Antibody recognition of a bacterial carrier domain

The target was a bacterial carrier domain-containing protein, or possibly one domain of it. Its site spanned helices and loop residues, where a hydrophobic patch lay beside a cluster of acidic side chains.

Target sequence: MKIKLLDAIREIRPDLEFDGSVDFALHGVLDSLDIVLLVDEIEATLGIEIEVSQINPDVFSSFVTLLAYLNESSQR

Starting antibody Fv, heavy and light variable domains: VH: EVQLVESGGGLVQPGGSLRLSCAASGFSIGNRGMTWVRQAPGKGLEWVSVILALDVTLYADSVKGRFTISRHNSKNTLFLQMNSLRAEDTAVYYCARRPRGSKGLVWGQGTTVTVSS VL: DIQMTQSPSSLSASVGDRVTITCRASQSIRRGLNWYQQKPGKAPKLLIFAASSLQTGAPSRFSGSGSGTDFTLTISSLQPEDFATYYCQQDGGKGRYTFGQGTKLEIK

Computed backbone of the complex, before any changes:
Amino acid sequence: MKIKLLDAIREIRPDLEFDGSVDFALHGVLDSLDIVLLVDEIEATLGIEIEVSQINPDVFSSFVTLLAYLNESSQR
Amino acid sequence: EVQLVESGGGLVQPGGSLRLSCAASGFSIGNRGMTWVRQAPGKGLEWVSVILALDVTLYADSVKGRFTISRHNSKNTLFLQMNSLRAEDTAVYYCARRPRGSKGLVWGQGTTVTVSS
Amino acid sequence: DIQMTQSPSSLSASVGDRVTITCRASQSIRRGLNWYQQKPGKAPKLLIFAASSLQTGAPSRFSGSGSGTDFTLTISSLQPEDFATYYCQQDGGKGRYTFGQGTKLEIK
Repeated sequence: MKIKLLDAIREIRPDLEFDGSVDFALHGVLDSLDIVLLVDEIEATLGIEIEVSQINPDVFSSFVTLLAYLNESSQR
Repeated sequence: EVQLVESGGGLVQPGGSLRLSCAASGFSIGNRGMTWVRQAPGKGLEWVSVILALDVTLYADSVKGRFTISRHNSKNTLFLQMNSLRAEDTAVYYCARRPRGSKGLVWGQGTTVTVSS
Repeated sequence: DIQMTQSPSSLSASVGDRVTITCRASQSIRRGLNWYQQKPGKAPKLLIFAASSLQTGAPSRFSGSGSGTDFTLTISSLQPEDFATYYCQQDGGKGRYTFGQGTKLEIK
């Protein structure tokens, strides 16, 4: 999951330097278009559909918060 | 089975308007990326527009300001409102979506728009 | 927008031939390239996604390769049903797709 999520973020923002640290921020780094593009990329490449209610600042706060959400969603 | 069925095509004069529909079945159109692509007679494929999560929309420069993509979730239907139509808008219009777990597009059968005086 | 240039524009080949079609992007799209087959009067059909992944139901004689700007579709042994027009399409993650101009594959 972690490597696939990094690849998805790199796909939509290849200019960003993500080092794979657990705590790097997404809030304020990804704009609103980036977020919806990332949602689409996650569905296309990871097969996880993010519900509209979960497209919010808490889930998309940082890499770790998004990764935790995706790991929980994949179990269900 | 996932299916996309376009409708609403027809003959229209330059400067006119037309609304295309794409009825989806076998999946919820909801938060998914949905796309319009067109093909002029004897020509290649041209991307037209996409609607993304939260109804964020993008348009090809050739149609920006004239076309509006939208969706109606309770009807599971995608729309393309086409205004100020020109002869070069003559094409078969396809709706398409990315299947889950794939980056490619799955297409409907298309609907034909002819802009002619 | 990212321009996609296909080569050749048309190709004549015989059943059993190995066929290669190329696609070049005007800037790097990493592996965000798809290939479609289209027969006259029909919608395009996805063959290859993410440069090299075979779509479910597509024949194994189709393969894709490349990354960055240069990509190749290969048909290892041409069959009668493979005579069609082939399109590459960039999906570089910005939601704005572009297609190559197409390659028409005809029977020799």

All structures and binding outcomes described here were computed, and none was measured. Residues are numbered sequentially along each chain. Each mutant was made from, and compared with, the best design up to that point, called the parent sequence.

Mutant 1. Heavy G33R increased predicted affinity and became the parent sequence. The glycine in CDR-H1 had only grazed target D40, whereas arginine lay against it and formed a salt bridge. Heavy R98 gave up its own bridge to D40 but gained contact with target A44, and heavy R100 gained a hydrogen bond to the backbone of target G47. A long cationic side chain appeared well suited to reaching this carboxylate.

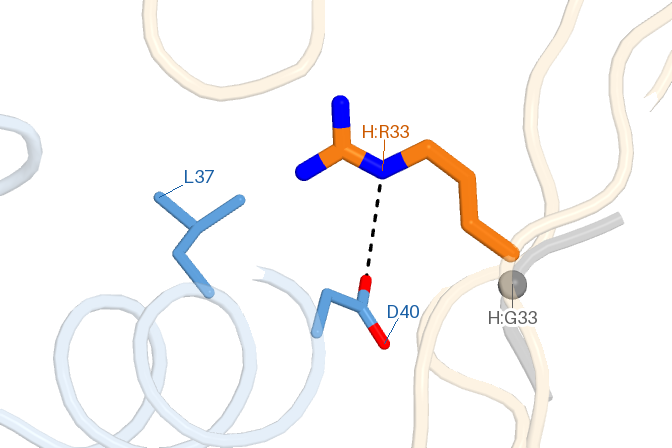
Heavy G33R near target L37 and D40, with the old side chain gray, the new one orange and target residues blue. In every panel, a dashed line is a polar contact in that particular model; the text follows the consensus of the predictions, so the two can differ.

Mutant 2. Heavy V56I + heavy R100N left predicted affinity about the same, and the parent sequence was retained. Isoleucine touched target V36 as valine had. Asparagine lost the hydrogen bond to target G47, and heavy A53 left target V39, while heavy R98 recovered its bridge to target D40. The gains and losses may have cancelled.

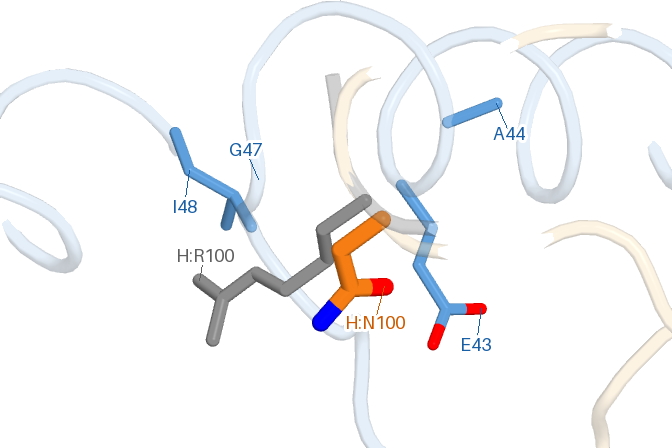
Heavy R100N with target E43, A44, G47 and I48.

Mutant 3. Heavy G101S + light R30K ranked lower and was dropped. Serine in CDR-H3 lost glycine's main-chain hydrogen bond with target A44. Lysine in CDR-L1 kept the positive charge but not the salt bridge to target E11, perhaps for lack of arginine's reach. Either loss could have been responsible.

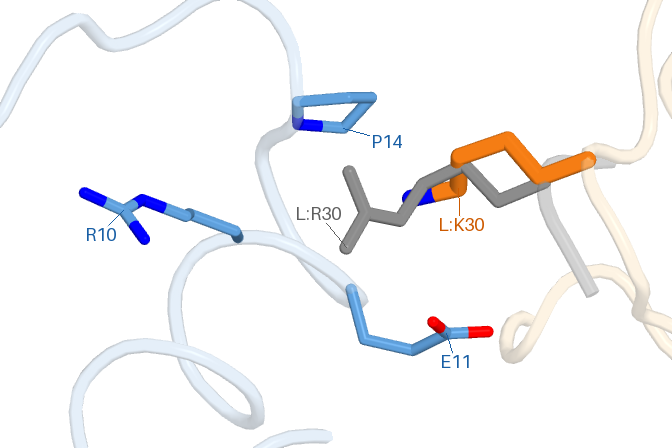
Light R30K with target R10, E11 and P14.

Mutant 4. Heavy R100K + heavy G104A was a better predicted binder, and both mutations were carried forward. Lysine traded the hydrogen bond to target G47 for packing against G47 and E49, while heavy position 104 had no lasting target contact before or after. Heavy R98 now held target D40 by both backbone and carboxylate, although some packing in CDR-H1 and CDR-H2 was lost. CDR-H3 may have settled more favorably, but neither mutation could be credited alone.

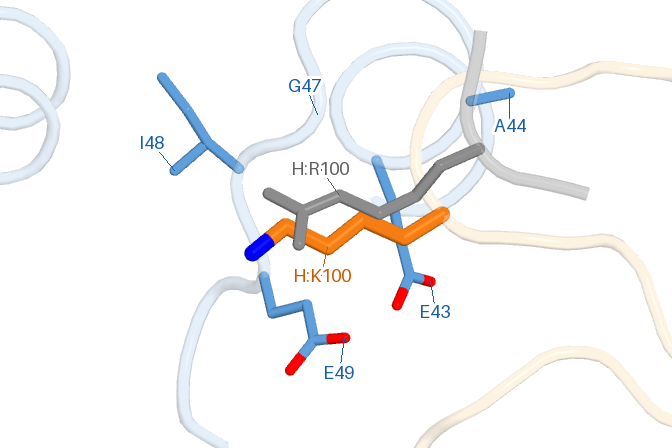
Heavy R100K with target E43, A44 and G47 to E49.

Mutant 5. Heavy N31I + heavy R98K was predicted to destabilize the complex and was set aside. Isoleucine preserved the contact with target V52. Lysine paired with target E43 but lost arginine's salt bridge and hydrogen bond to target D40. Heavy G101 and S102 also lost their main-chain bonds to target E43 and A44, suggesting that the arginine had helped position the loop.

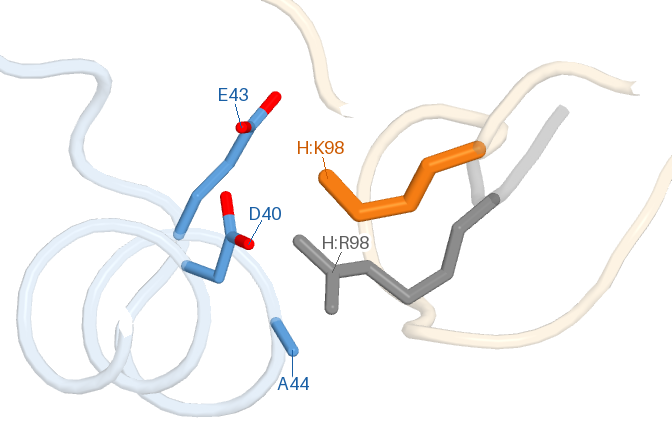
Heavy R98K with target D40, E43 and A44.

Mutant 6. With heavy K100R + light R30G, predicted affinity decreased, so the parent sequence stood. The restored heavy arginine touched target G47 but lacked lysine's contact with E49. The light glycine had no side chain to pair with target E11, a plausible contributor to the decline.

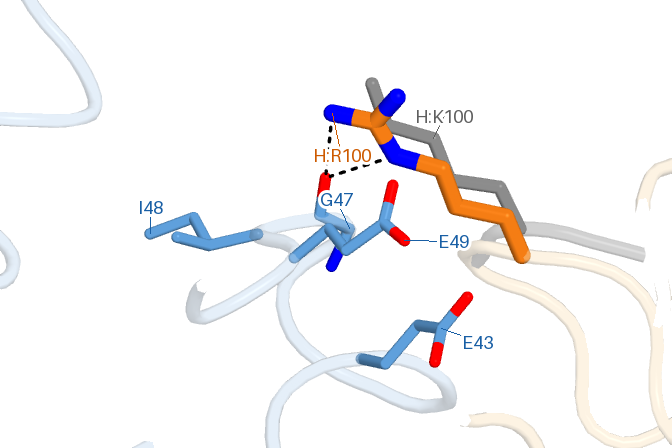
Heavy K100R with target E43 and G47 to E49.

Mutant 7. Heavy R98I + heavy S102M ranked far lower and was discarded. Isoleucine kept none of arginine's interactions with target D40 and A44, and methionine lost serine's main-chain bond to A44. Nonpolar replacements probably left this acidic stretch short of polar partners.

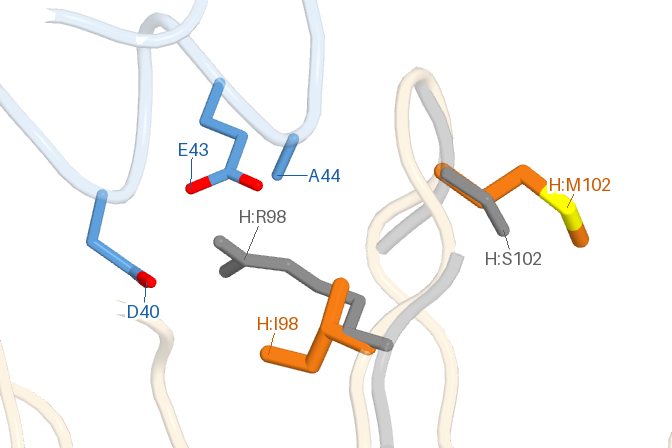
Heavy R98I + heavy S102M with target D40, E43 and A44.

Mutant 8. Heavy L58F + light R31H was more likely to bind, by the model, and became the parent sequence. Phenylalanine in CDR-H2 reached target L33, where leucine had made no persistent contact, plausibly covering more hydrophobic surface. Neither residue at light position 31 engaged the target consistently, though an indirect effect remained possible. Heavy R32 also gained packing against target E43, a hydrogen bond to the I50 backbone and a salt bridge to E51.

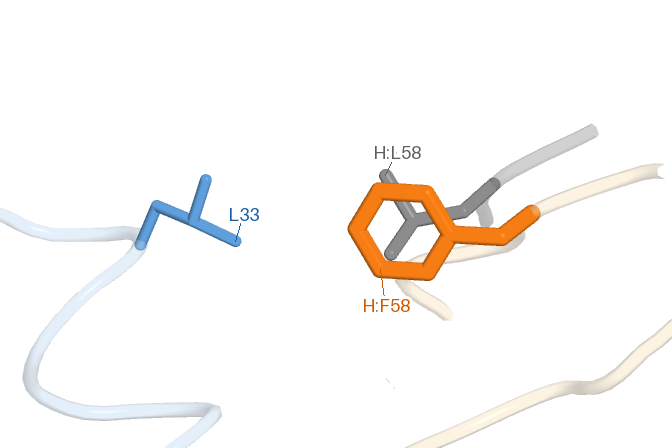
Heavy L58F with target L33.

Mutant 9. Heavy L54K + heavy R98S was a much poorer predicted binder and was not kept. Lysine still touched target V36 and I55 but lost V52, and it brought a charge to a nonpolar patch. Serine, probably too short, lost arginine's contacts, including salt bridges to target D40 and E43. Heavy R32 also let go of target E43 and I50.

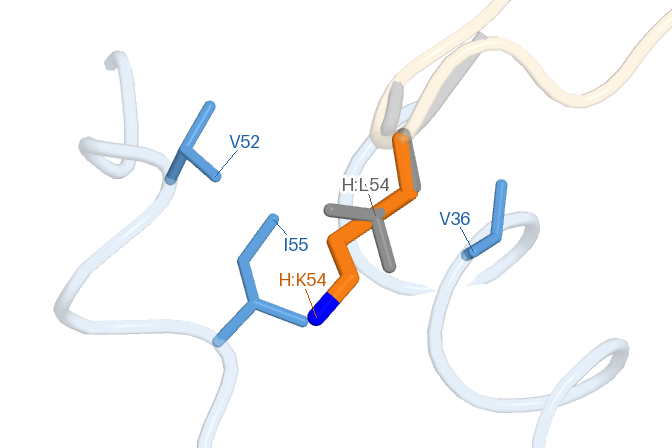
Heavy L54K with target V36, V52 and I55.

Mutant 10. Heavy G101D sharply decreased predicted affinity and was rejected. Glycine's main-chain hydrogen bond with target E43 disappeared, and aspartate found no stable partner. Repulsion from the acidic surface may have contributed. However, neutral serine had also lost a main-chain bond here, so the loop probably depended on glycine's small size or flexibility.

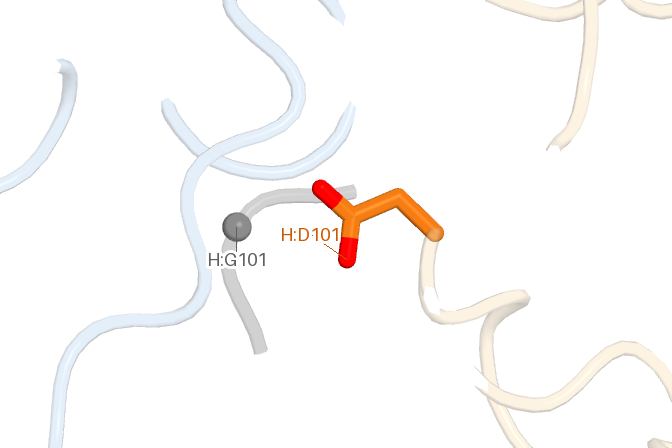
Heavy G101D, with the old binder laid onto the new pose and no target residue near enough to draw.

Mutant 11. Heavy N31D + heavy F58I was far less likely to bind, by the model, and was dropped. Aspartate stayed against target V52 but lost the hydrogen bond to the I50 backbone, presumably because it lacks asparagine's amide donor. Isoleucine only brushed target L33, where the aromatic ring had rested.

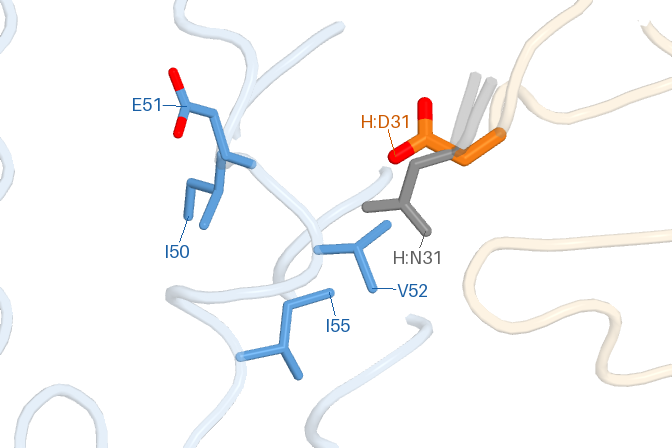
Heavy N31D with target I50, E51, V52 and I55.

Mutant 12. Heavy R32E was predicted to destabilize the complex greatly, and the parent sequence stood. Arginine had formed salt bridges with target E43, E49 and E51 and a hydrogen bond to the I50 backbone. Glutamate lost all of these and sat close to the like charge of E49. Heavy N31 and L54 lost contacts too, so the arginine appeared to anchor its neighbors as well as complement the acidic cluster.

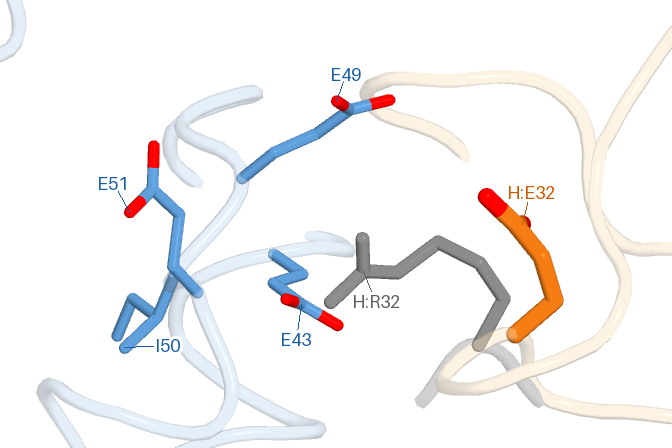
Heavy R32E with target E43, E49, I50 and E51.

Mutant 13. Heavy L52Q + light R30K ranked much lower and was set aside. Glutamine lay against target D40 in place of leucine's hydrophobic contact with V36, and lysine again failed to bridge to target E11. Heavy R32 also lost its bonds to target I50 and E51, so the cost may have been spread across the site.

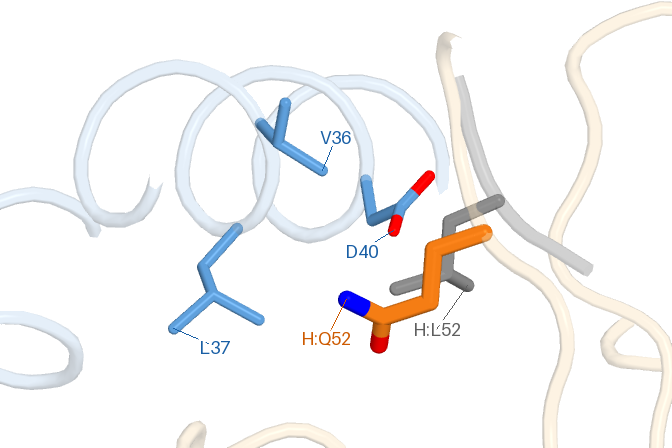
Heavy L52Q with target V36, L37 and D40.

Mutant 14. For heavy R33L + heavy A53I, predicted affinity decreased steeply, and neither mutation was kept. Isoleucine extended alanine's contact with target V39 to V36, V52 and I55, but leucine forfeited the salt bridge to target D40. Heavy N31 and R32 lost their hydrogen bonds to target I50. The added packing apparently could not offset these polar losses, and its bulk may have caused some of them.

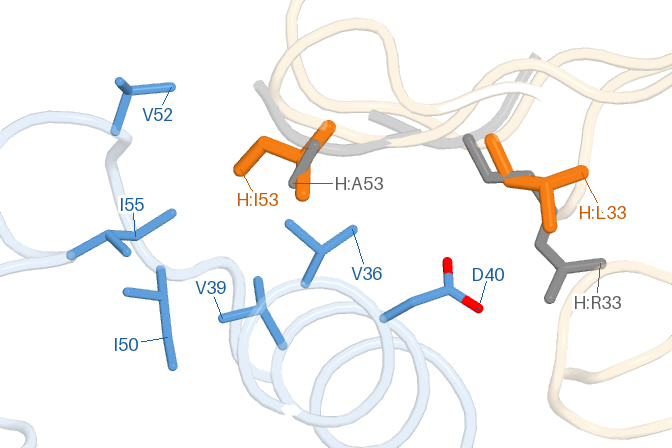
Heavy R33L + heavy A53I with target V36, V39, D40, I50, V52 and I55.

Mutant 15. Heavy L54Q + heavy G101P was a far poorer predicted binder and was discarded. Glutamine retained target V36 but lost V52 and I55. Proline, which restricts the backbone and has no amide hydrogen, lost the main-chain bond to target E43. The antibody shifted on the target, and heavy N31 and R32 lost polar contacts, consistent with a poor fit of either altered loop.

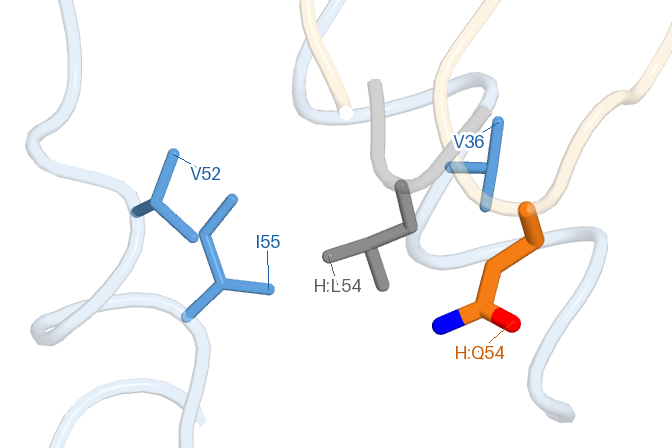
Heavy L54Q with target V36, V52 and I55.

Mutant 16. Heavy N31W + heavy A53N ranked lower and was not adopted. Tryptophan touched target V52 but lacked the hydrogen bond to I50, and heavy R32 lost its bridge to target E51. The new asparagine kept alanine's contact with target V39, reached V36 and I55, and bonded to the V36 backbone. Again, extra contacts at heavy position 53 seemed not to make up for losses in CDR-H1.

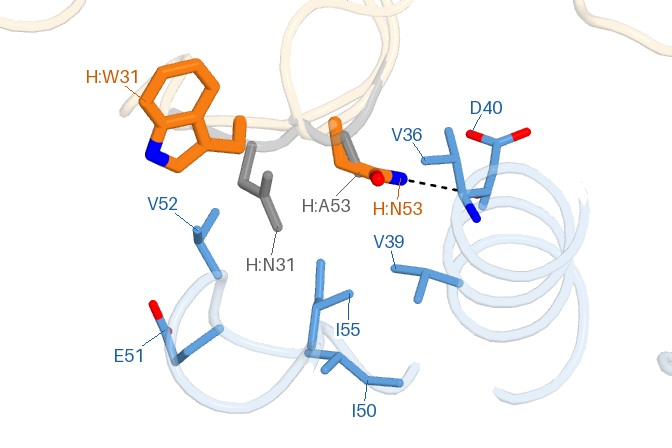
Heavy N31W + heavy A53N with target residues including V36, V39, I50, V52 and I55.

The best design was mutant 8, which carried heavy G33R + L58F + R100K + G104A and light R31H. It ranked far higher than the starting antibody, and its interface was predicted with confidence.

Final sequence: VH: EVQLVESGGGLVQPGGSLRLSCAASGFSIGNRRMTWVRQAPGKGLEWVSVILALDVTFYADSVKGRFTISRHNSKNTLFLQMNSLRAEDTAVYYCARRPKGSKALVWGQGTTVTVSS VL: DIQMTQSPSSLSASVGDRVTITCRASQSIRHGLNWYQQKPGKAPKLLIFAASSLQTGAPSRFSGSGSGTDFTLTISSLQPEDFATYYCQQDGGKGRYTFGQGTKLEIK

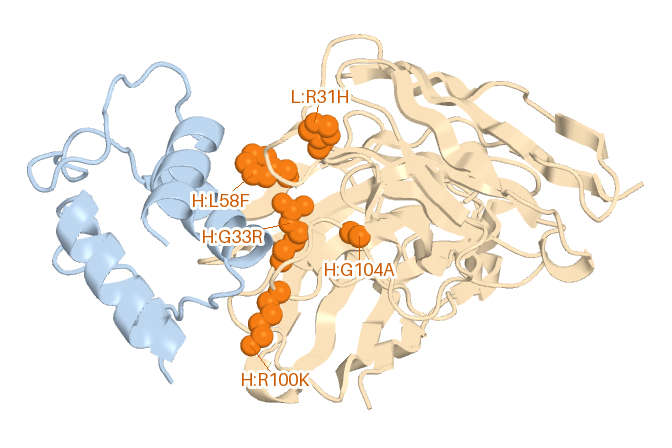
The whole final complex, with the target pale blue, the antibody pale orange and side chains that differ from the start as orange spheres.

The predictions favored a binder that met this target's acidic residues with long cationic side chains. Heavy R32 paired with target E43, E49 and E51, heavy R33 and R98 with target D40, heavy K103 with target E41, and light R30 with target E11. Single mutations supported arginine at heavy 32 and 33 most directly. Lysine did not reproduce arginine's contacts at heavy 98 or light 30, although it was part of an improvement at heavy 100.

Over the patch formed by target L33, V36, V39, V52 and I55, the predictions favored nonpolar residues: heavy L52, L54 and V56, a small A53 and an aromatic F58. They also favored keeping the hydrogen bonds from heavy N31, G101 and S102 to the target backbone. Except for G101, these preferences rested on paired mutations and were less certain. The changes to avoid were acidic residues facing the site, polar residues at heavy 52 and 54, replacement of heavy G101, and added bulk at the expense of salt bridges or backbone hydrogen bonds.